Fitting a nanobody to a CDI immunity protein

How does a binder fit a surface where aromatic rings lie among acids, small polar side chains and loop backbone? Covering a ring sheds water favorably, but burying a polar group is costly unless it finds a new partner. That is the problem posed by this site on a CDI immunity protein domain-containing protein from Morganellaceae. Every structure and outcome here is computed, and none is measured in an experiment.

The target, possibly a single domain of that protein: MSDQHINWLKNIEHYLIQNEGRDLYEVLYESLYNNKISFINFLLNASKGYGFSPSEGFGYSLDQDWNIPEDFDYVTFFLGEFESSEITPNQFVMLMQYISDAYINAFPDSKEAAERHMKTLTERYA

The starting nanobody: QVQLQESGGGLVQPGGSLRLSCAASGTLKKVFEMGWYRQAPGKERELVASIFNVINTNYAESVEGRFTISRDNVKNTLYLQMNSLKPEDTAMYYCRDVLSGSWGQGTQVTVSS

Here is the predicted structure of the unmutated complex.
Amino acid sequence: MSDQHINWLKNIEHYLIQNEGRDLYEVLYESLYNNKISFINFLLNASKGYGFSPSEGFGYSLDQDWNIPEDFDYVTFFLGEFESSEITPNQFVMLMQYISDAYINAFPDSKEAAERHMKTLTERYA
Amino acid sequence: QVQLQESGGGLVQPGGSLRLSCAASGTLKKVFEMGWYRQAPGKERELVASIFNVINTNYAESVEGRFTISRDNVKNTLYLQMNSLKPEDTAMYYCRDVLSGSWGQGTQVTVSS
Repeated sequence: MSDQHINWLKNIEHYLIQNEGRDLYEVLYESLYNNKISFINFLLNASKGYGFSPSEGFGYSLDQDWNIPEDFDYVTFFLGEFESSEITPNQFVMLMQYISDAYINAFPDSKEAAERHMKTLTERYA
Repeated sequence: QVQLQESGGGLVQPGGSLRLSCAASGTLKKVFEMGWYRQAPGKERELVASIFNVINTNYAESVEGRFTISRDNVKNTLYLQMNSLKPEDTAMYYCRDVLSGSWGQGTQVTVSS
């Protein structure tokens, strides 16, 4: 019953896995499925350079999560007690654009907010 | 390599307060998530609270509303404000850098009348 708010994301799982987005999918899925954060706020945080951790030892980091943000080089995903993967900021933006488009198709009323945050995110890592 | 040093533990009466500190040093580039854990005699070590960056917090149900985790990335120090302490809070408290798995040596908190 509650899974209908997440079906849009499940529908793009395969694409994300094939494009270096498996860990991003896992973090986002856990975050949304358990109602830890909305997709719009997840995207807003990312546009400001903040990652998210839906539970202890599970999440991802962006530049403002680093002790010295200017040292930021890769988007880091962690699962458990260790770093799981890294992707480039450019690849992260491309994945988030794809995810955001899927979200907008599922929830058209959110189009303006999602597009605004995606523009800011794209400019941040341009 | 992250080194962690706790301080601030002690003996306090029920209803009292303590503030724990954990100074982090070494390679701090990727210290994204830190936490406080505790271990009472004969029990397993358990999560008390964790913080991702400075705003994304998680609390054990038994301490929510009484304890507050916070972090100062300029001072590289993790804090645990412990209010309304109860005898069941008696334990060795450990600081942890979650990603590296590094632990401090612990600081004892004893709540007794």

Numbering runs sequentially along each chain, not by an antibody scheme. All edits are to the binder, and each trial is compared with the parent, the best design so far.

Trial 1. Phenylalanine goes in place of Glu33 in CDR1, which hydrogen-bonds to the backbone of target Gly57, and asparagine in place of Val98 in CDR3, which grazes target Glu56, Gly57 and Glu81. Where does this variant land? Prediction: below the parent. No reliable pose emerges. Phenylalanine's ring cannot keep the hydrogen bond, which may matter, but either edit could be responsible.

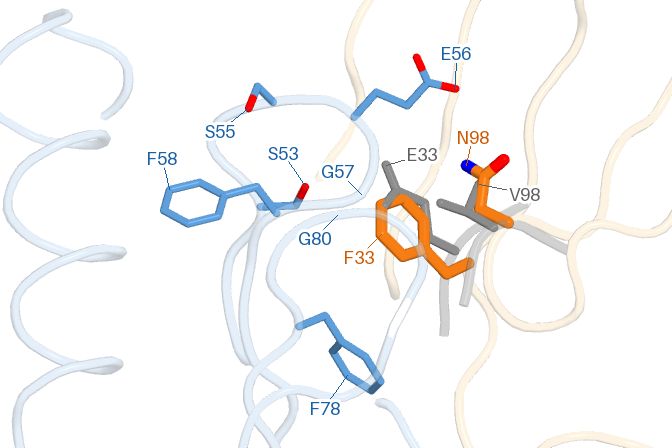
Phe33 and Asn98 with target Glu56, Gly57 and Phe78; in the close-ups, old side chains are gray, new ones orange and target residues blue. Throughout, dashed lines are the polar contacts of just the one model drawn; a bond that most other predictions lack is treated as absent in the text.

Trial 2. Now take tyrosine in place of Asn53 in CDR2, which lies against target Asp65 and hydrogen-bonds to it, and asparagine in place of Leu99 in CDR3, which rests on target Phe78. Would you expect a looser hold? Prediction: yes, much looser. The pose is uncertain. Losing either a compact polar partner or a greasy contact could explain the fall.

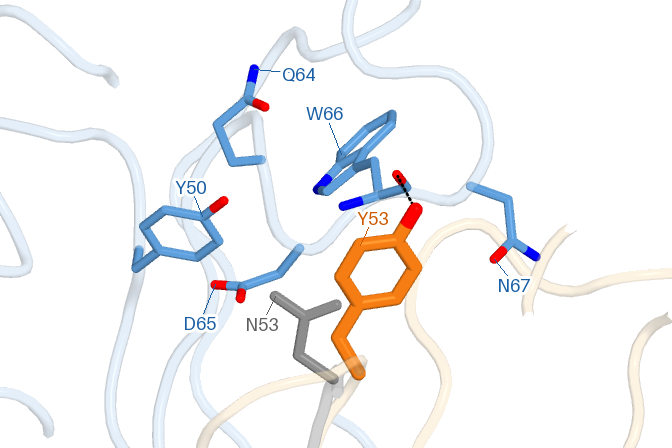
Tyr53 with target Tyr50, Asp65 and Trp66.

Trial 3. Leucine alone goes in place of Asn53, the partner of target Asp65. Should we prioritize this design? Prediction: no, binding falls steeply. Although no dependable pose is found, the edit is isolated. Leucine is near asparagine in size but cannot hydrogen-bond through its side chain, suggesting that this position needs polarity.

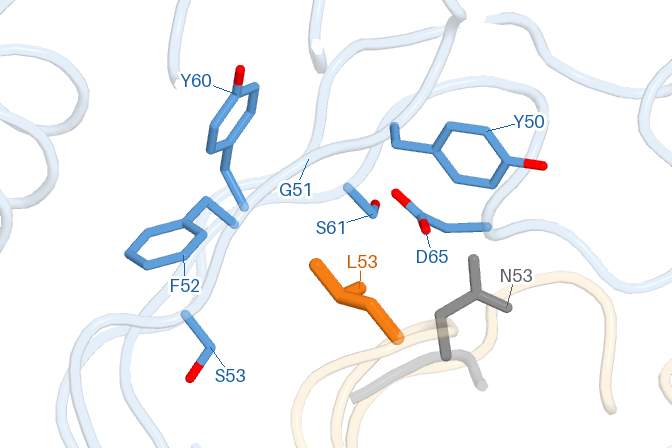
Leu53 with target Tyr50, Gly51 and Asp65.

Trial 4. Try arginine in place of Asn53, beside target Asp65, with proline in place of Lys30, which leans on target Trp66 and forms a salt bridge with target Glu86. Where does the pair rank? Prediction: far below the parent. The binder's placement is unresolved. Arginine may be too long despite its complementary charge, but proline also removes the salt bridge and constrains CDR1.

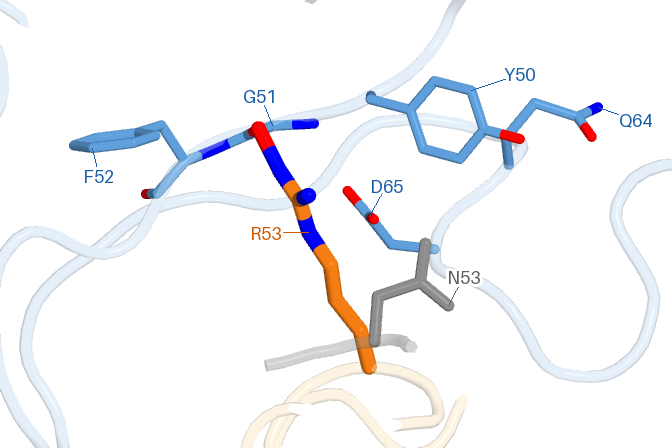
Arg53 with target Tyr50, Gln64 and Asp65.

Trial 5. Histidine goes in place of Glu33, which bonds to the backbone of target Gly57. Does that loosen the hold? Prediction: no, it is about the same, and the parent stays. His33 makes a hydrogen bond to that same backbone, so polarity seems to matter more here than negative charge.

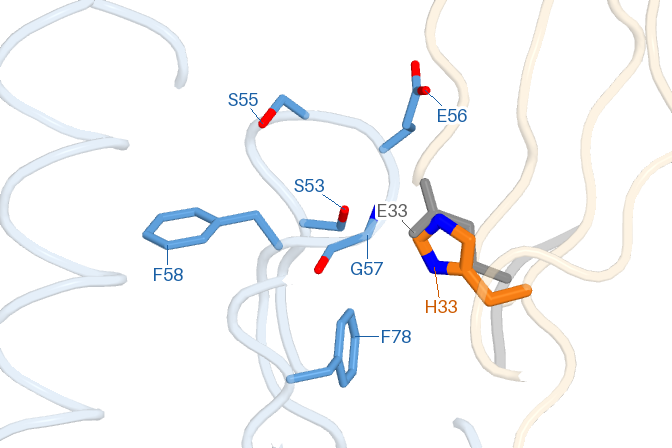
His33 with target Ser53, Glu56 and Gly57.

Trial 6. Glycine goes in place of Ser50 in CDR2, which brushes target Glu56, and aspartate in place of Leu99, on target Phe78. Is this one to make? Prediction: no, binding drops sharply. There is no trustworthy pose. Aspartate is a poor cover for a ring and may repel nearby target acids, though glycine's added flexibility could also contribute.

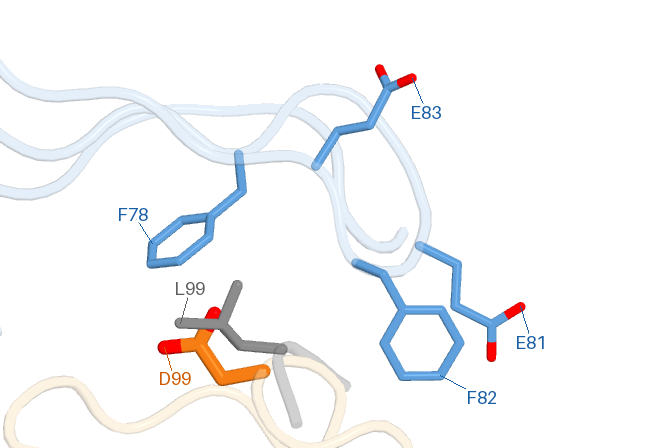
Asp99 with target Phe78, Glu81 and Glu83.

Trial 7. Consider tryptophan in place of Glu33, tyrosine in place of Phe52, and leucine in place of Arg96. The glutamate bonds to target Gly57, the arginine pairs with target Glu81, and the phenylalanine nestles among target Gly51, Phe52, Ser53, Tyr60, Ser61, Asp65 and Phe78. Where does this land? Prediction: below the parent. With no clear pose, we cannot separate possible crowding by larger rings from the loss of a salt bridge.

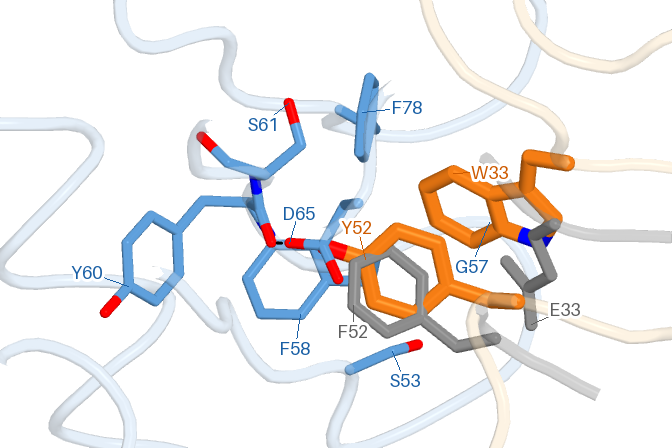
Tyr52 and Trp33 with target Gly57, Tyr60, Asp65 and Phe78.

Trial 8. In CDR2, histidine goes in place of that enclosed Phe52, and valine in place of Ile55, which has no lasting target contact. Would you expect the grip to weaken? Prediction: no, it tightens, and both edits carry forward. His52 keeps much of the packing and adds hydrogen bonds to target Asp65 and the backbone of target Tyr60, while Val55 only skims target Asn45. Binder Glu33 gains a bond to target Ser53, and binder Asn53 one to the backbone of target Gly51, though it stops packing on Asp65. A polar ring plausibly suits this partly polar pocket, but neither edit is tested alone.

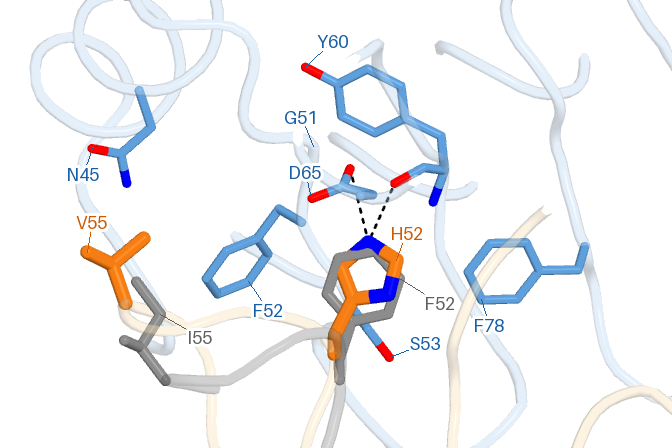
His52 and Val55 with target Asn45, Tyr60, Asp65 and Phe78.

Trial 9. Histidine goes in place of Phe32, which now only grazes target Asp65, and tyrosine in place of Asn53, which touches target Tyr50 and bonds to target Gly51 and Asp65. Does this deserve priority? Prediction: no, binding is far weaker. No pose is convincing. Losing Asn53 is the likelier cause, given trial 3, although His32 may share the blame.

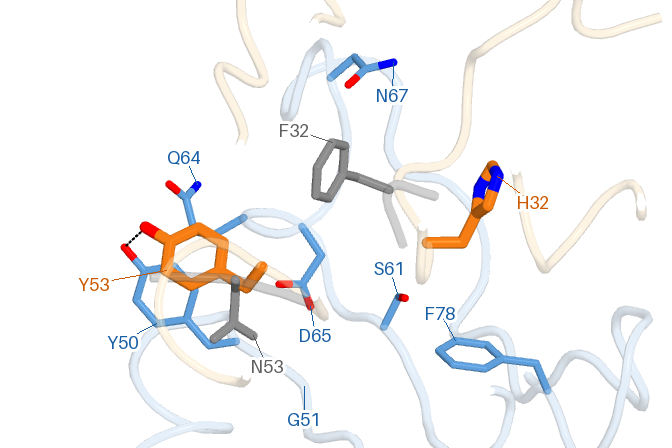
Tyr53 and His32 with target Tyr50, Gly51, Asp65 and Asn67.

Trial 10. Glutamine goes in place of Lys29 in CDR1, which in this parent scarcely reaches target Asn67. Where does it rank? Prediction: above the parent, which it replaces. The backbone of Gln29 hydrogen-bonds to Asn67, and binder Leu28 and Phe32 settle against the same residue. Since the bond comes from the backbone, glutamine probably helps indirectly, by seating the loop.

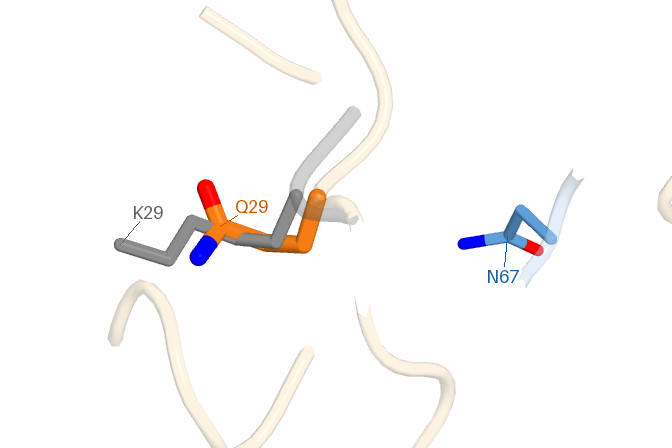
Gln29 with target Asn67.

Trial 11. Tryptophan goes in place of Asn58 in CDR2, which hydrogen-bonds to the backbone of target Ser53. Will the hold loosen? Prediction: yes, greatly. Trp58 finds no stable contact, and binder Leu28 leaves target Asn67. The large ring apparently gives up a well-placed bond and gets nothing back.

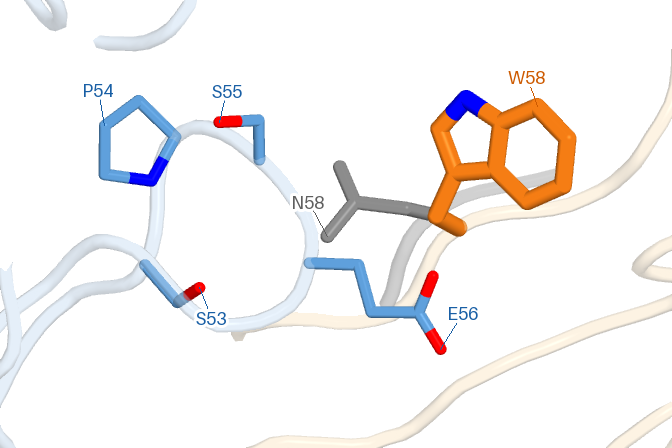
Trp58 with target Ser53, Pro54 and Glu56.

Trial 12. Phenylalanine goes in place of Val31 in CDR1, which sits against target Ser61 and Trp66. Should we move this design up the queue? Prediction: no, binding falls a long way. Yet Phe31 keeps both contacts and adds target Thr76 and Phe78, which binder Glu33 now also touches. Binder Leu28 loses target Asn67, so perhaps the rigid ring displaces the loop. More contacts need not mean a better fit.

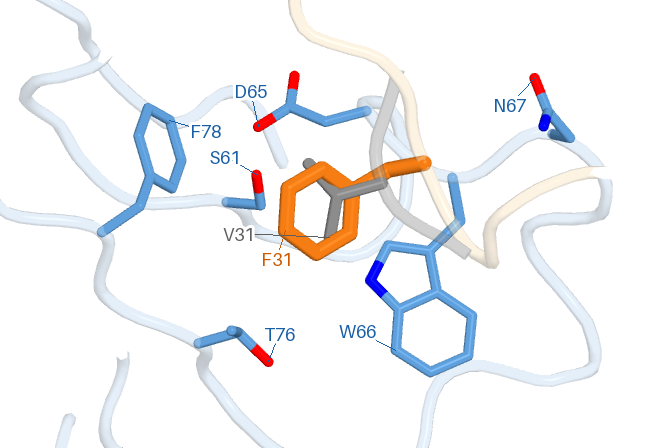
Phe31 with target Ser61, Trp66, Thr76 and Phe78.

Trial 13. Take leucine in place of Gln29, whose backbone bonds to target Asn67, and phenylalanine in place of Asn56 in CDR2, which lies on target Phe52 and Ser53 and bonds to the latter's backbone. Where does this variant stand? Prediction: far below the parent. The pose is doubtful. Phenylalanine cannot supply the amide's hydrogen bond, and leucine may unsettle CDR1; either could account for the result.

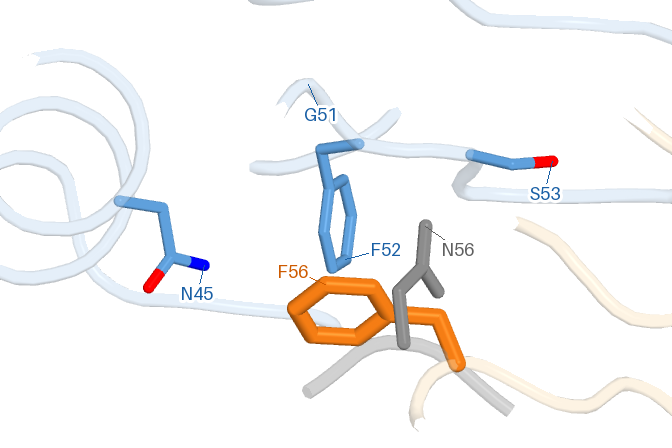
Phe56 with target Gly51, Phe52 and Ser53.

Trial 14. Three valines change: methionine in place of Val31, on target Ser61 and Trp66; proline in place of Val54, on target Tyr50; and isoleucine in place of Val98, now on target Glu56. Would you expect a weaker hold? Prediction: no, a stronger one, and all three edits are kept. Those contacts persist, and Met31 also reaches target Thr76. Methionine may bend into space that phenylalanine fits badly, and proline may steady CDR2, but the credit belongs to the set.

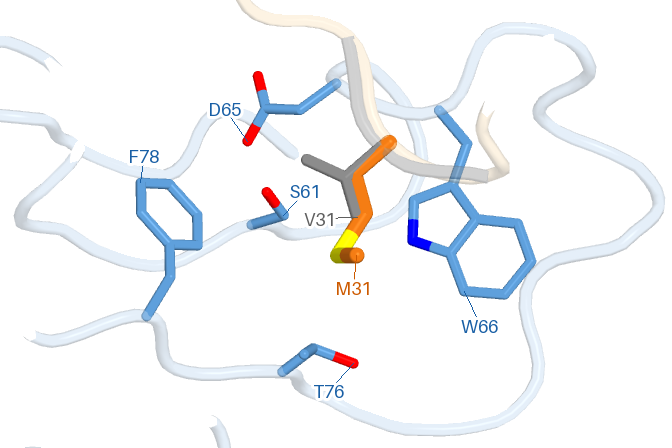
Met31 with target Ser61, Trp66 and Thr76.

Trial 15. Asparagine goes in place of Gln29, still bonded through its backbone to target Asn67. Is the shorter amide worth making? Prediction: no, binding is much reduced. Asn29 merely brushes target Trp66, Asn67 and Asp71. Binder Leu28 and Lys30 lose their contacts with Asn67, and binder Met31 leaves target Ser61 as binder Phe32 moves onto target Ser61, Trp66 and Thr76. One methylene fewer seems enough to rearrange the loop.

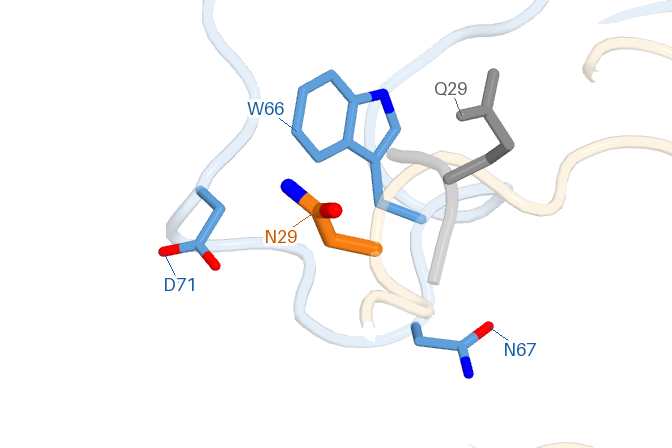
Asn29 with target Trp66, Asn67 and Asp71, with the old binder overlaid on the new pose.

Trial 16. Glycine goes in place of Asn56, on target Phe52 and Ser53, and leucine in place of Ile98, on target Glu56. Where does this pair land? Prediction: far below the parent. No settled pose appears. Deleting the amide and its packing looks like the larger disruption, though leucine's different branching is not tested separately.

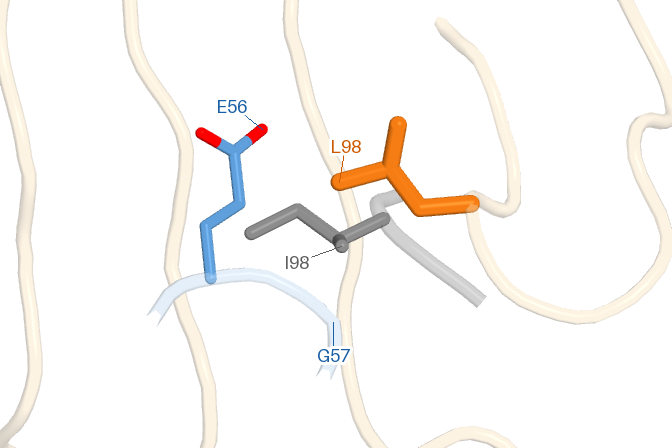
Leu98 with target Glu56 and Gly57.

The best design is therefore that of trial 14, carrying Gln29, Met31, His52, Pro54, Val55 and Ile98. It is predicted to bind far better than the start, with a confidently modelled interface.

Its sequence: QVQLQESGGGLVQPGGSLRLSCAASGTLQKMFEMGWYRQAPGKERELVASIHNPVNTNYAESVEGRFTISRDNVKNTLYLQMNSLKPEDTAMYYCRDILSGSWGQGTQVTVSS

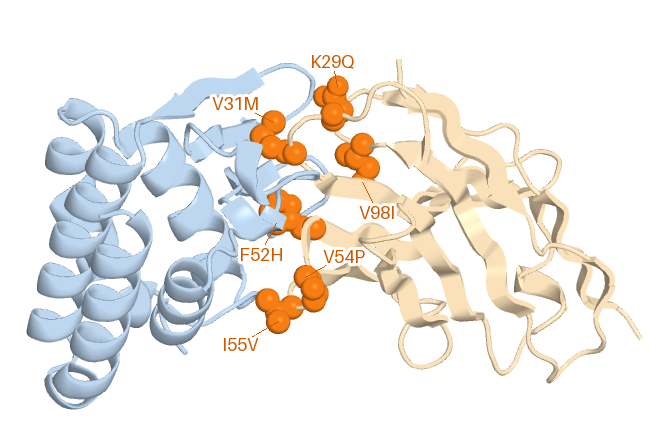
The final complex, with the target pale blue, the binder pale orange and side chains that differ from the start as orange spheres.

So what does this target want? In CDR2, the predictions favor compact polar side chains: His52 and Asn53 bonding to target Asp65 and nearby backbone, and Asn56 and Asn58 bonding to the backbone of target Ser53. Beside them, binder Pro54 and Val55 cover target Tyr50.

In CDR1, they favor glutamine at 29, with the loop's backbone bonded to target Asp65 and Asn67, an aliphatic side chain at 31 against target Trp66, and a hydrogen-bonding one at 33 facing target Gly57. In CDR3, the best design sets Ile98 on target Glu56 and Leu99 on target Phe78, though neither position is tested alone.

The clearest things to avoid, by these predictions, are leucine at 53, tryptophan at 58, phenylalanine at 31 and asparagine at 29. Polar replacements at 99 and the loss of Asn56 also fare badly, but only alongside other edits.